Designing a minibinder against a DUF2262 domain-containing protein

The starting design was a 79-residue helical minibinder that laid its first two helices against a DUF2262 domain-containing protein from Oscillospiraceae. Every structure and binding outcome here was computed, not measured.

Target sequence, possibly one domain of the protein: MGHFVSIRGWIECEEGDIIFIKEIMDNFCRNYTKHFIKEETKKLYQKGWQIPNEFINWSAYIFYGADIREYHTDFIKDQIIAIAASNKEIEGYFHVDDDEGNIKVSWKLYKGELIVSERK

Starting binder: SRERQLEKLARAARKFLENSGDNPFLLEILANVIIDELPDFLAEIIEVVKEFADKQSGETRQLVLAVAERLEERLEELQ

The predicted pose of the binder on its target:
């Protein structure tokens, strides 16, 4: 058993944002080099993204949920940072907890940035 | 309709450029989306990109104009 983090949360955007957000995700799958990650592992982690095919009115909600290796956390975090940078109106919120009791944080997308805060 | 779809796309592209126009990575994202997913709107989106570039200066203008050039090359390939 290794050290894992649970990442789960949502991104609120507009319907028109979806196509750009998907390309950010796909680009990370193709071109992420900050850490070595096997191609099959990157594809597995990307399955945690849930992107709607249909929308209710003007808002769209994208979800992420997965348990991944703790040392691969930046692969998901850096995608979220890029999504935040692409549109200052995108909001979102994630809980990130590890399985050893050492990490318990939130990630908040607000005004183009990802804000990390400890949770109690 | 195509006209309504273009209006939505143009608004989204303008917003993306306003937030990302000085970011080479995100400009690559924009180019990839337009080239790969929205070729039917290339000519119109090129004009949106050029209009944005005209409002910029320095390196930002040059980065955004380079995106317009890449889109124009793709448009020529499809003709």
């Amino acid at each position: 058993m290794g050290h894992f983090v649970s990442i789960r949360g949502w991104i609120e955007c507009e319907e028109g944002d979806i196509i750009f957000i998907k390309e950010i995700m796909d680009n990370f799958c193709r071109n992420y080099t900050k850490h070595f990650i096997k191609e099959e592992t990157k594809k597995l982690y990307q399955k945690g993204w849930q992107i709607p095919n249909e929308f209710i009115n003007w808002s769209a909600y994208i979800f992420y949920g997965a348990d991944i290796r703790e040392y691969h956390t930046d692969f998901i975090k850096d995608q979220i940072i890029a999504i935040a940078a692409s549109n200052k109106e995108i909001e979102g919120y994630f809980h990130v907890d590890d399985d050893e009791g050492n990490i318990k944080v939130s990630w908040k997308l607000y005004k183009g940035e990802l804000i990390v805060s400890e949770r109690k | 309709s195509r006209e309504r779809q273009l209006e939505k796309l143009a608004r989204a592209a303008r917003k993306f450029l306003e937030n990302s126009g000085d970011n080479p990575f995100l400009l690559e994202i924009l180019a990839n989306v337009i080239i790969d997913e929205l070729p039917d709107f290339l000519a119109e989106i090129i004009e949106v990109v050029k209009e944005f570039a005209d409002k910029q200066s320095g390196e930002t203008r040059q980065l955004v104009l380079a995106v317009a050039e890449r889109l124009e090359e793709r448009l020529e390939e499809l003709q």

On the binder's first helix, K8 and K15 formed salt bridges with target glutamates, F16 lay against target F20 and S86, and N19 met target S86, N87 and K88. The second helix, from F25 to E37, ran mostly along the target helix bearing I19, F20, E23, I24 and N27. Substitutions below are all in the binder, and each design was built on and compared with the best so far, called the reference.

With F16I and N32F, affinity for the target was predicted to fall sharply. F16 had covered target F20 and S86, and N32 had hydrogen-bonded to target E23. The design could not be placed reliably, so any explanation is an inference, but it gave up both an aromatic contact and a hydrogen-bond donor.

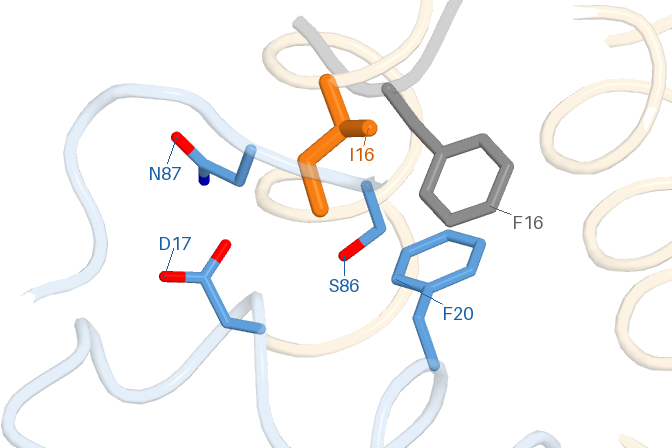
F16I laid onto the reference pose near target D17, F20, S86 and N87, with the old side chain gray, the new one orange and target residues blue. The close-ups each come from a single predicted structure, whose polar contacts are dashed; only those that persist from model to model count as bonds in the text.

The thing to know about K15L with I29F was that it greatly weakened the predicted interaction. No dependable pose emerged. Leucine could not keep K15's salt bridges to target E14 and E89, and a ring may have fitted poorly where I29 met target E23, I24 and N27.

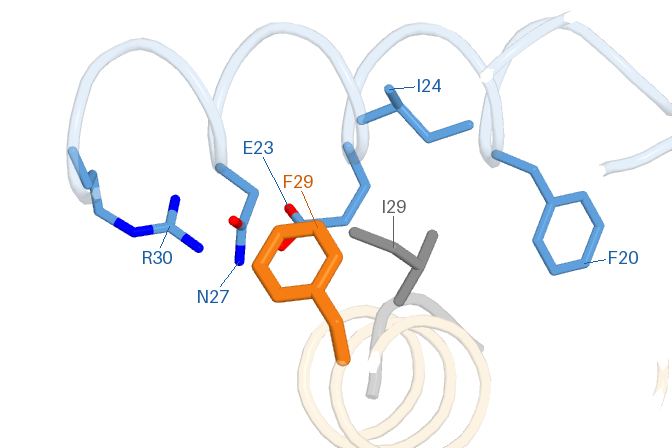
I29F laid onto the reference pose near target F20, E23, I24 and N27.

Under L26I, N32F and V33L, modelled binding was far worse, with the binder's position left uncertain. L26 had rested on target A85 and S86, and V33 on target I19, F20 and E23. Reshaping both may have spoiled the fit, though N32's hydrogen bond was also removed.

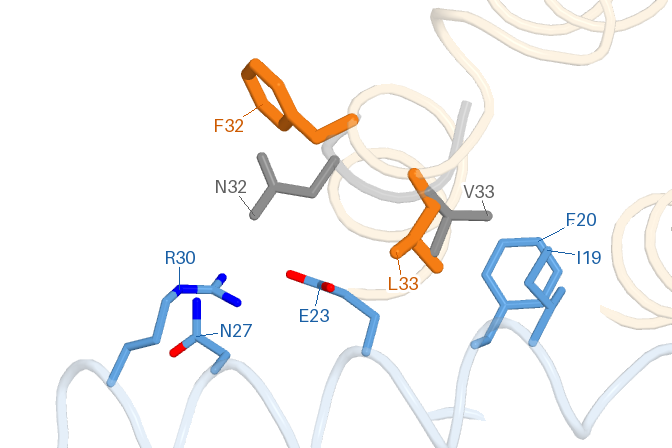
V33L and N32F laid onto the reference pose near target I19, F20, E23 and N27.

With F16Y, N19G and L30I, expected affinity dropped steeply, and no trustworthy complex formed. F16 and L30 had both touched target F20, so an added hydroxyl and a shifted branch could have disturbed that greasy patch. Glycine also removed the side chain that had met the target loop at N87 and K88.

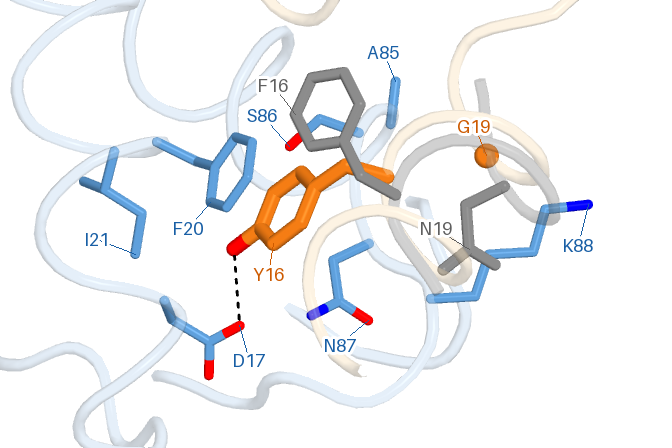
F16Y and N19G near target F20, S86, N87 and K88.

The pair S20H and E37V weakened the predicted interaction. H20 hydrogen-bonded to the backbone of target S86, which S20 had only grazed, but V37 nearly lost the contact E37 had made with target I19. Binder K15 also lost its salt bridge to target E89, and binder F16 and N19 left target S86. These losses perhaps outweighed the gains.

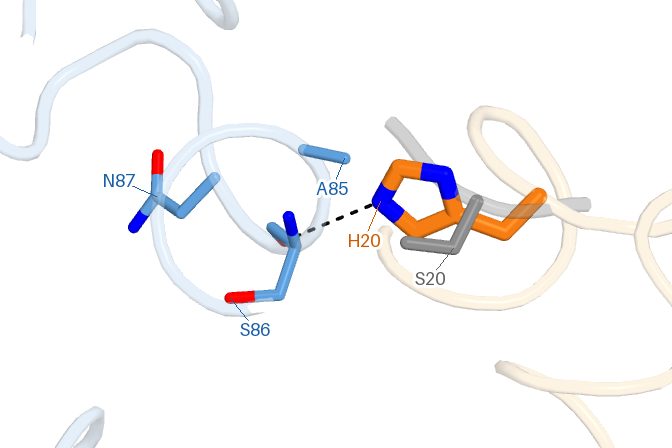
S20H near target A85, S86 and N87.

Under A12V, N19Q and E37F, computed binding was worse. V12 touched target F20 instead of G16, and Q19 left target S86 while hydrogen-bonding to the backbone of target K88. F37 kept the contact with target I19, but binder L38 lost it. Binder D36 also came near target E23, a possible source of repulsion.

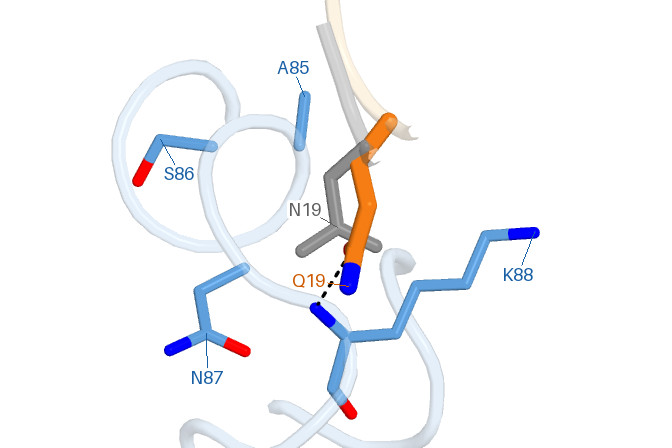
N19Q near target A85, S86, N87 and K88.

With F16H, L26F and I29F, predicted affinity decreased greatly, and the pose was unresolved. Histidine put a polar ring where F16 had met target F20, while the two new phenylalanines may have crowded the surface around target I24 and A85.

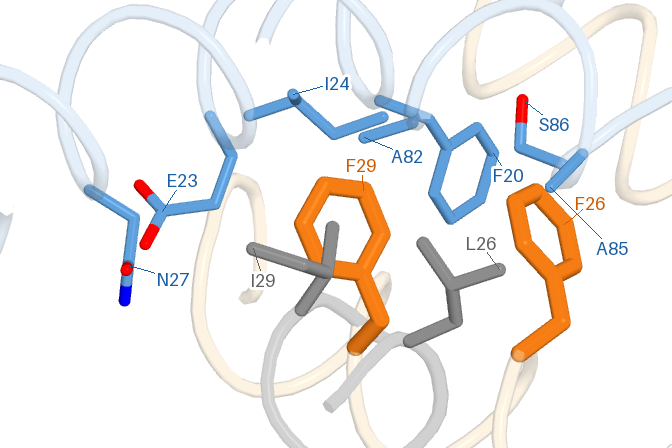
I29F and L26F laid onto the reference pose near target E23, I24, A85 and S86.

The combination of K8Y, I29L and N32H left the modelled interaction much weaker, without a credible placement. It removed K8's salt bridge to target E15, reshaped the contact with target I24 and replaced the amide bonded to target E23. Any of these could have been responsible.

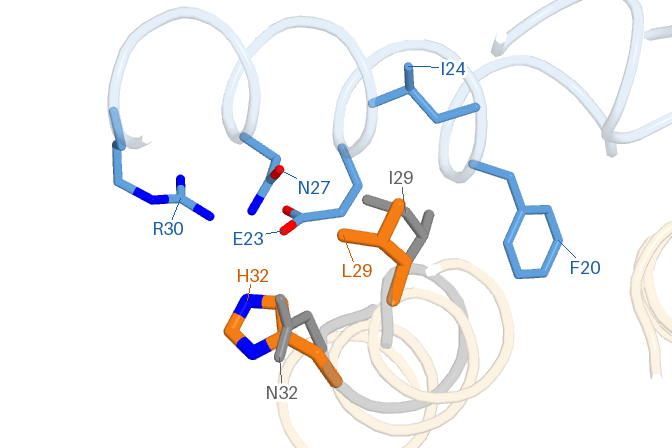
I29L and N32H near target E23, I24 and N27.

Under N19L and F25N, predicted binding was far worse, and the binder found no clear position. Leucine offered no polar group to the target loop at N87 and K88, and asparagine probably could not replace F25's broad contact with target N27 and F28.

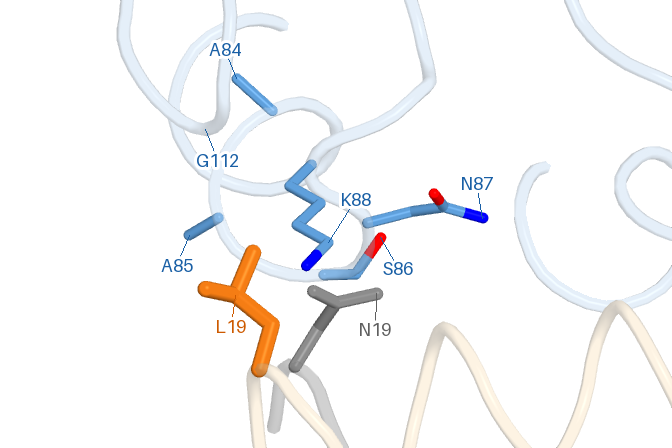
N19L near target S86, N87 and K88.

With N19D and S20T, expected affinity decreased. T20 rested more fully on target S86 than serine had, and D19 hydrogen-bonded to the backbone of target K88, but it dropped N19's contacts with target S86 and N87. A new negative charge may also have suited this acidic target poorly.

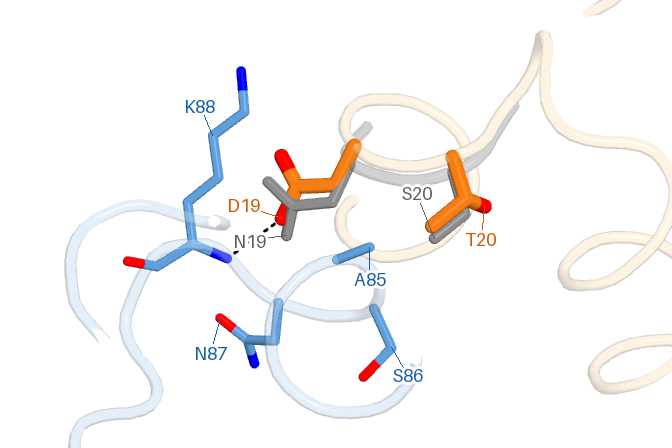
N19D and S20T near target S86, N87 and K88.

What L30M with V33W did was weaken the predicted interaction severely, leaving no reliable pose. L30 and V33 had both lain against target F20. Tryptophan may have been too large for valine's place among target I19, F20 and E23, though methionine's share could not be separated.

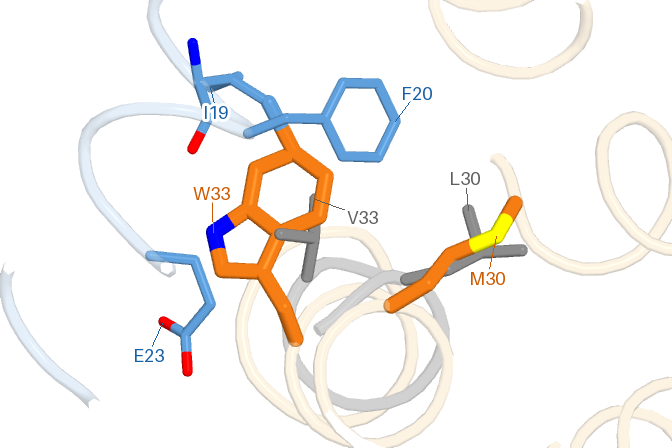
V33W and L30M near target I19, F20 and E23.

Under F16L, S20M and I29M, modelled binding was much worse, and the arrangement was uncertain. The design removed the ring facing target F20 and put longer, flexible side chains beside target S86 and I24, plausibly loosening the fit of both helices.

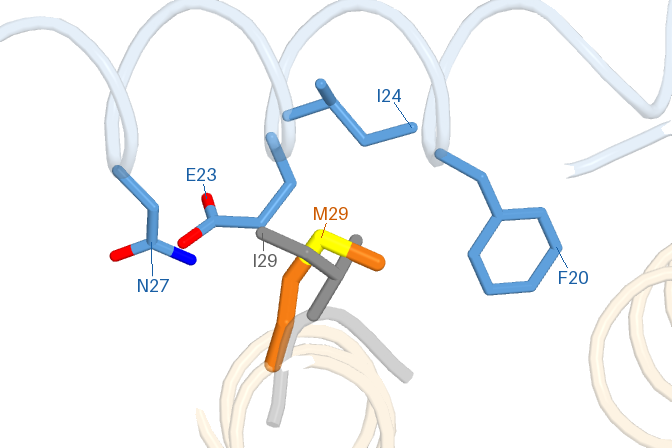
I29M near target F20, E23, I24 and N27.

With N32Y and V33F, predicted affinity fell a long way, and no convincing complex emerged. Two rings replaced compact residues that had both touched target E23, so crowding and the loss of N32's hydrogen bond were reasonable suspects.

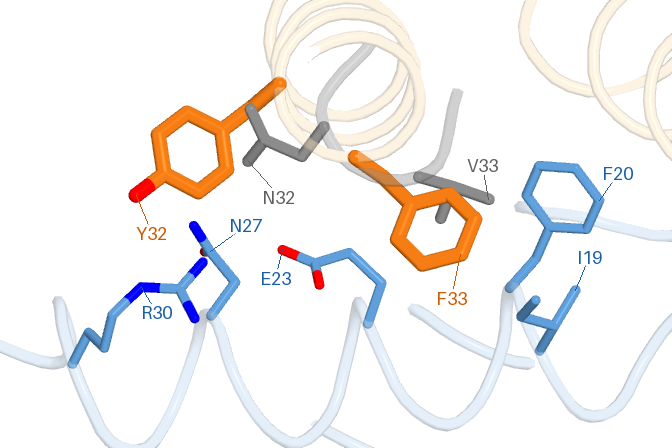
V33F and N32Y near target I19, F20 and E23.

The pair E37H and L38S strengthened the predicted interaction, and this design became the reference. H37 kept the contact with target I19, while S38 gave up the one leucine had made. Binder S20 gained a hydrogen bond to the backbone of target S86, and binder I29 reached target F20. Removing a negative charge may have helped, but E37V and E37F had done that too in designs that fared worse. Binder D36 also approached target E23 here, so that proximity alone did not decide outcomes.

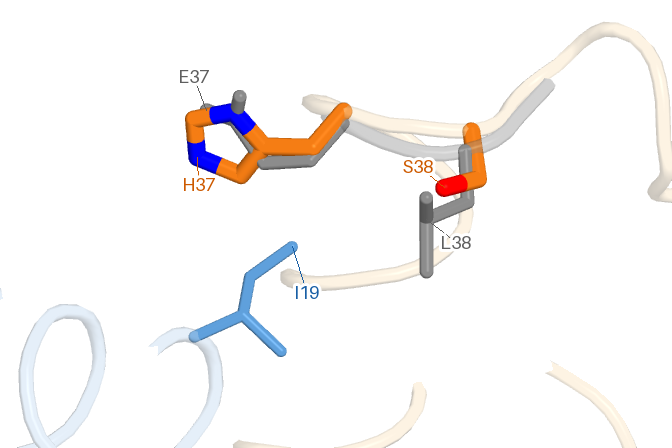
E37H and L38S near target I19.

Under K8M, I29V and L30F, computed binding was better, and these substitutions were carried forward too. K8 had no lasting contact in the reference, whereas M8 lay against target E15 and G16. V29 kept target E23 and I24 but released F20 and N27, and F30 took over leucine's contact with target F20. Binder L9 also reached that ring, and binder R11 formed salt bridges with target E14 and E89, although S20's hydrogen bond disappeared. The smaller valine may have made room for the larger phenylalanine, but no substitution was tested alone.

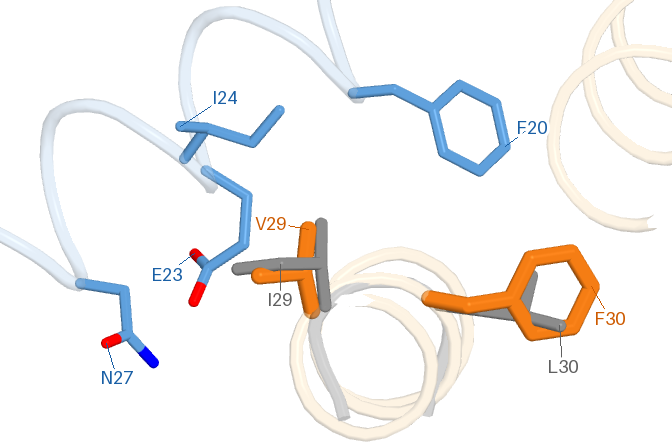
I29V and L30F near target F20, E23, I24 and N27.

With N19Y and V29I, expected affinity decreased. Y19 hydrogen-bonded to target E89 but left target S86, and binder R11 lost its salt bridge to that glutamate. I29 regained target N27 while binder L26 lost target I24. The larger side chains may have displaced useful neighbouring contacts.

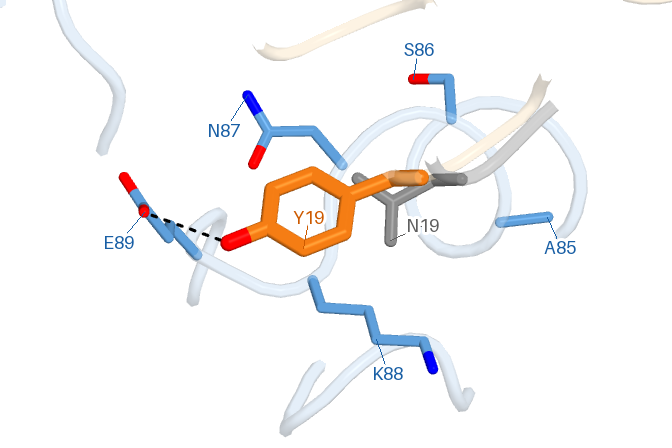
N19Y near target S86, N87, K88 and E89.

The combination of E28N, A43P and A66G left the predicted interaction about the same, and the reference was kept. Binder position 28 only brushed target N27 before and after, and positions 43 and 66, on the third and fourth helices, made no lasting target contact, which probably explained the indifference.

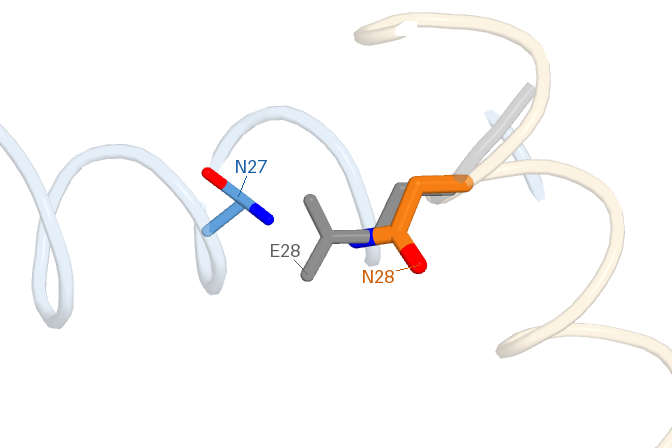
E28N near target N27.

Under R11Y and K15N, modelled binding was far worse. R11 had formed salt bridges with target E14 and E89, and K15 with those and target D17. Y11 held no lasting contact, and N15 merely grazed target N87. Binder M8 and L9 also lost their contacts, despite new hydrogen bonds to the target backbone from binder N19 and S20. The positive pair seemed to have anchored the first helix.

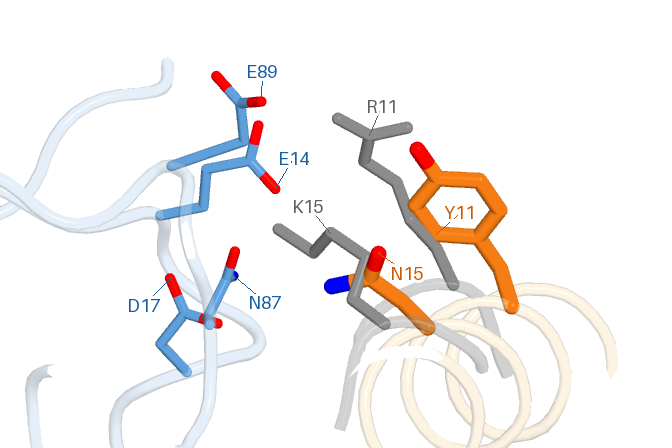
K15N and R11Y near target E14, D17, N87 and E89.

The best design overall carried K8M, I29V, L30F, E37H and L38S. It was predicted to bind far better than the start, with a confidently modelled interface.

Final binder: SRERQLEMLARAARKFLENSGDNPFLLEVFANVIIDHSPDFLAEIIEVVKEFADKQSGETRQLVLAVAERLEERLEELQ

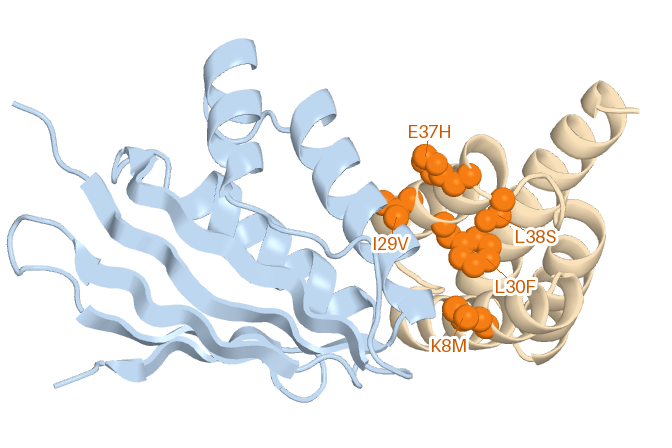
The final complex, with the target pale blue, the binder pale orange and the side chains that differ from the start as orange spheres.

Since substitutions always came in groups, the preferences at single positions remained inferences. The predictions favored a nonpolar cluster around target F20, built from binder L9, A12, F16, F30 and V33, and positive side chains at binder positions 11 and 15 facing target E14, D17 and E89. Around these, they favored binder M8 against target E15 and G16, N19 at the target loop, F25 against target F28, and L26 and a compact V29 against target I24. Binder N32 supplied a hydrogen bond to target E23, and H37 covered target I19, with serine beside it at 38.

The predictions argued against stripping the positive pair, putting rings at binder positions 29, 32 or 33, and replacing binder F16 or N19. An extra hydrogen bond to the target backbone was no guarantee of better predicted binding, and several designs that gained one while losing existing contacts fared worse.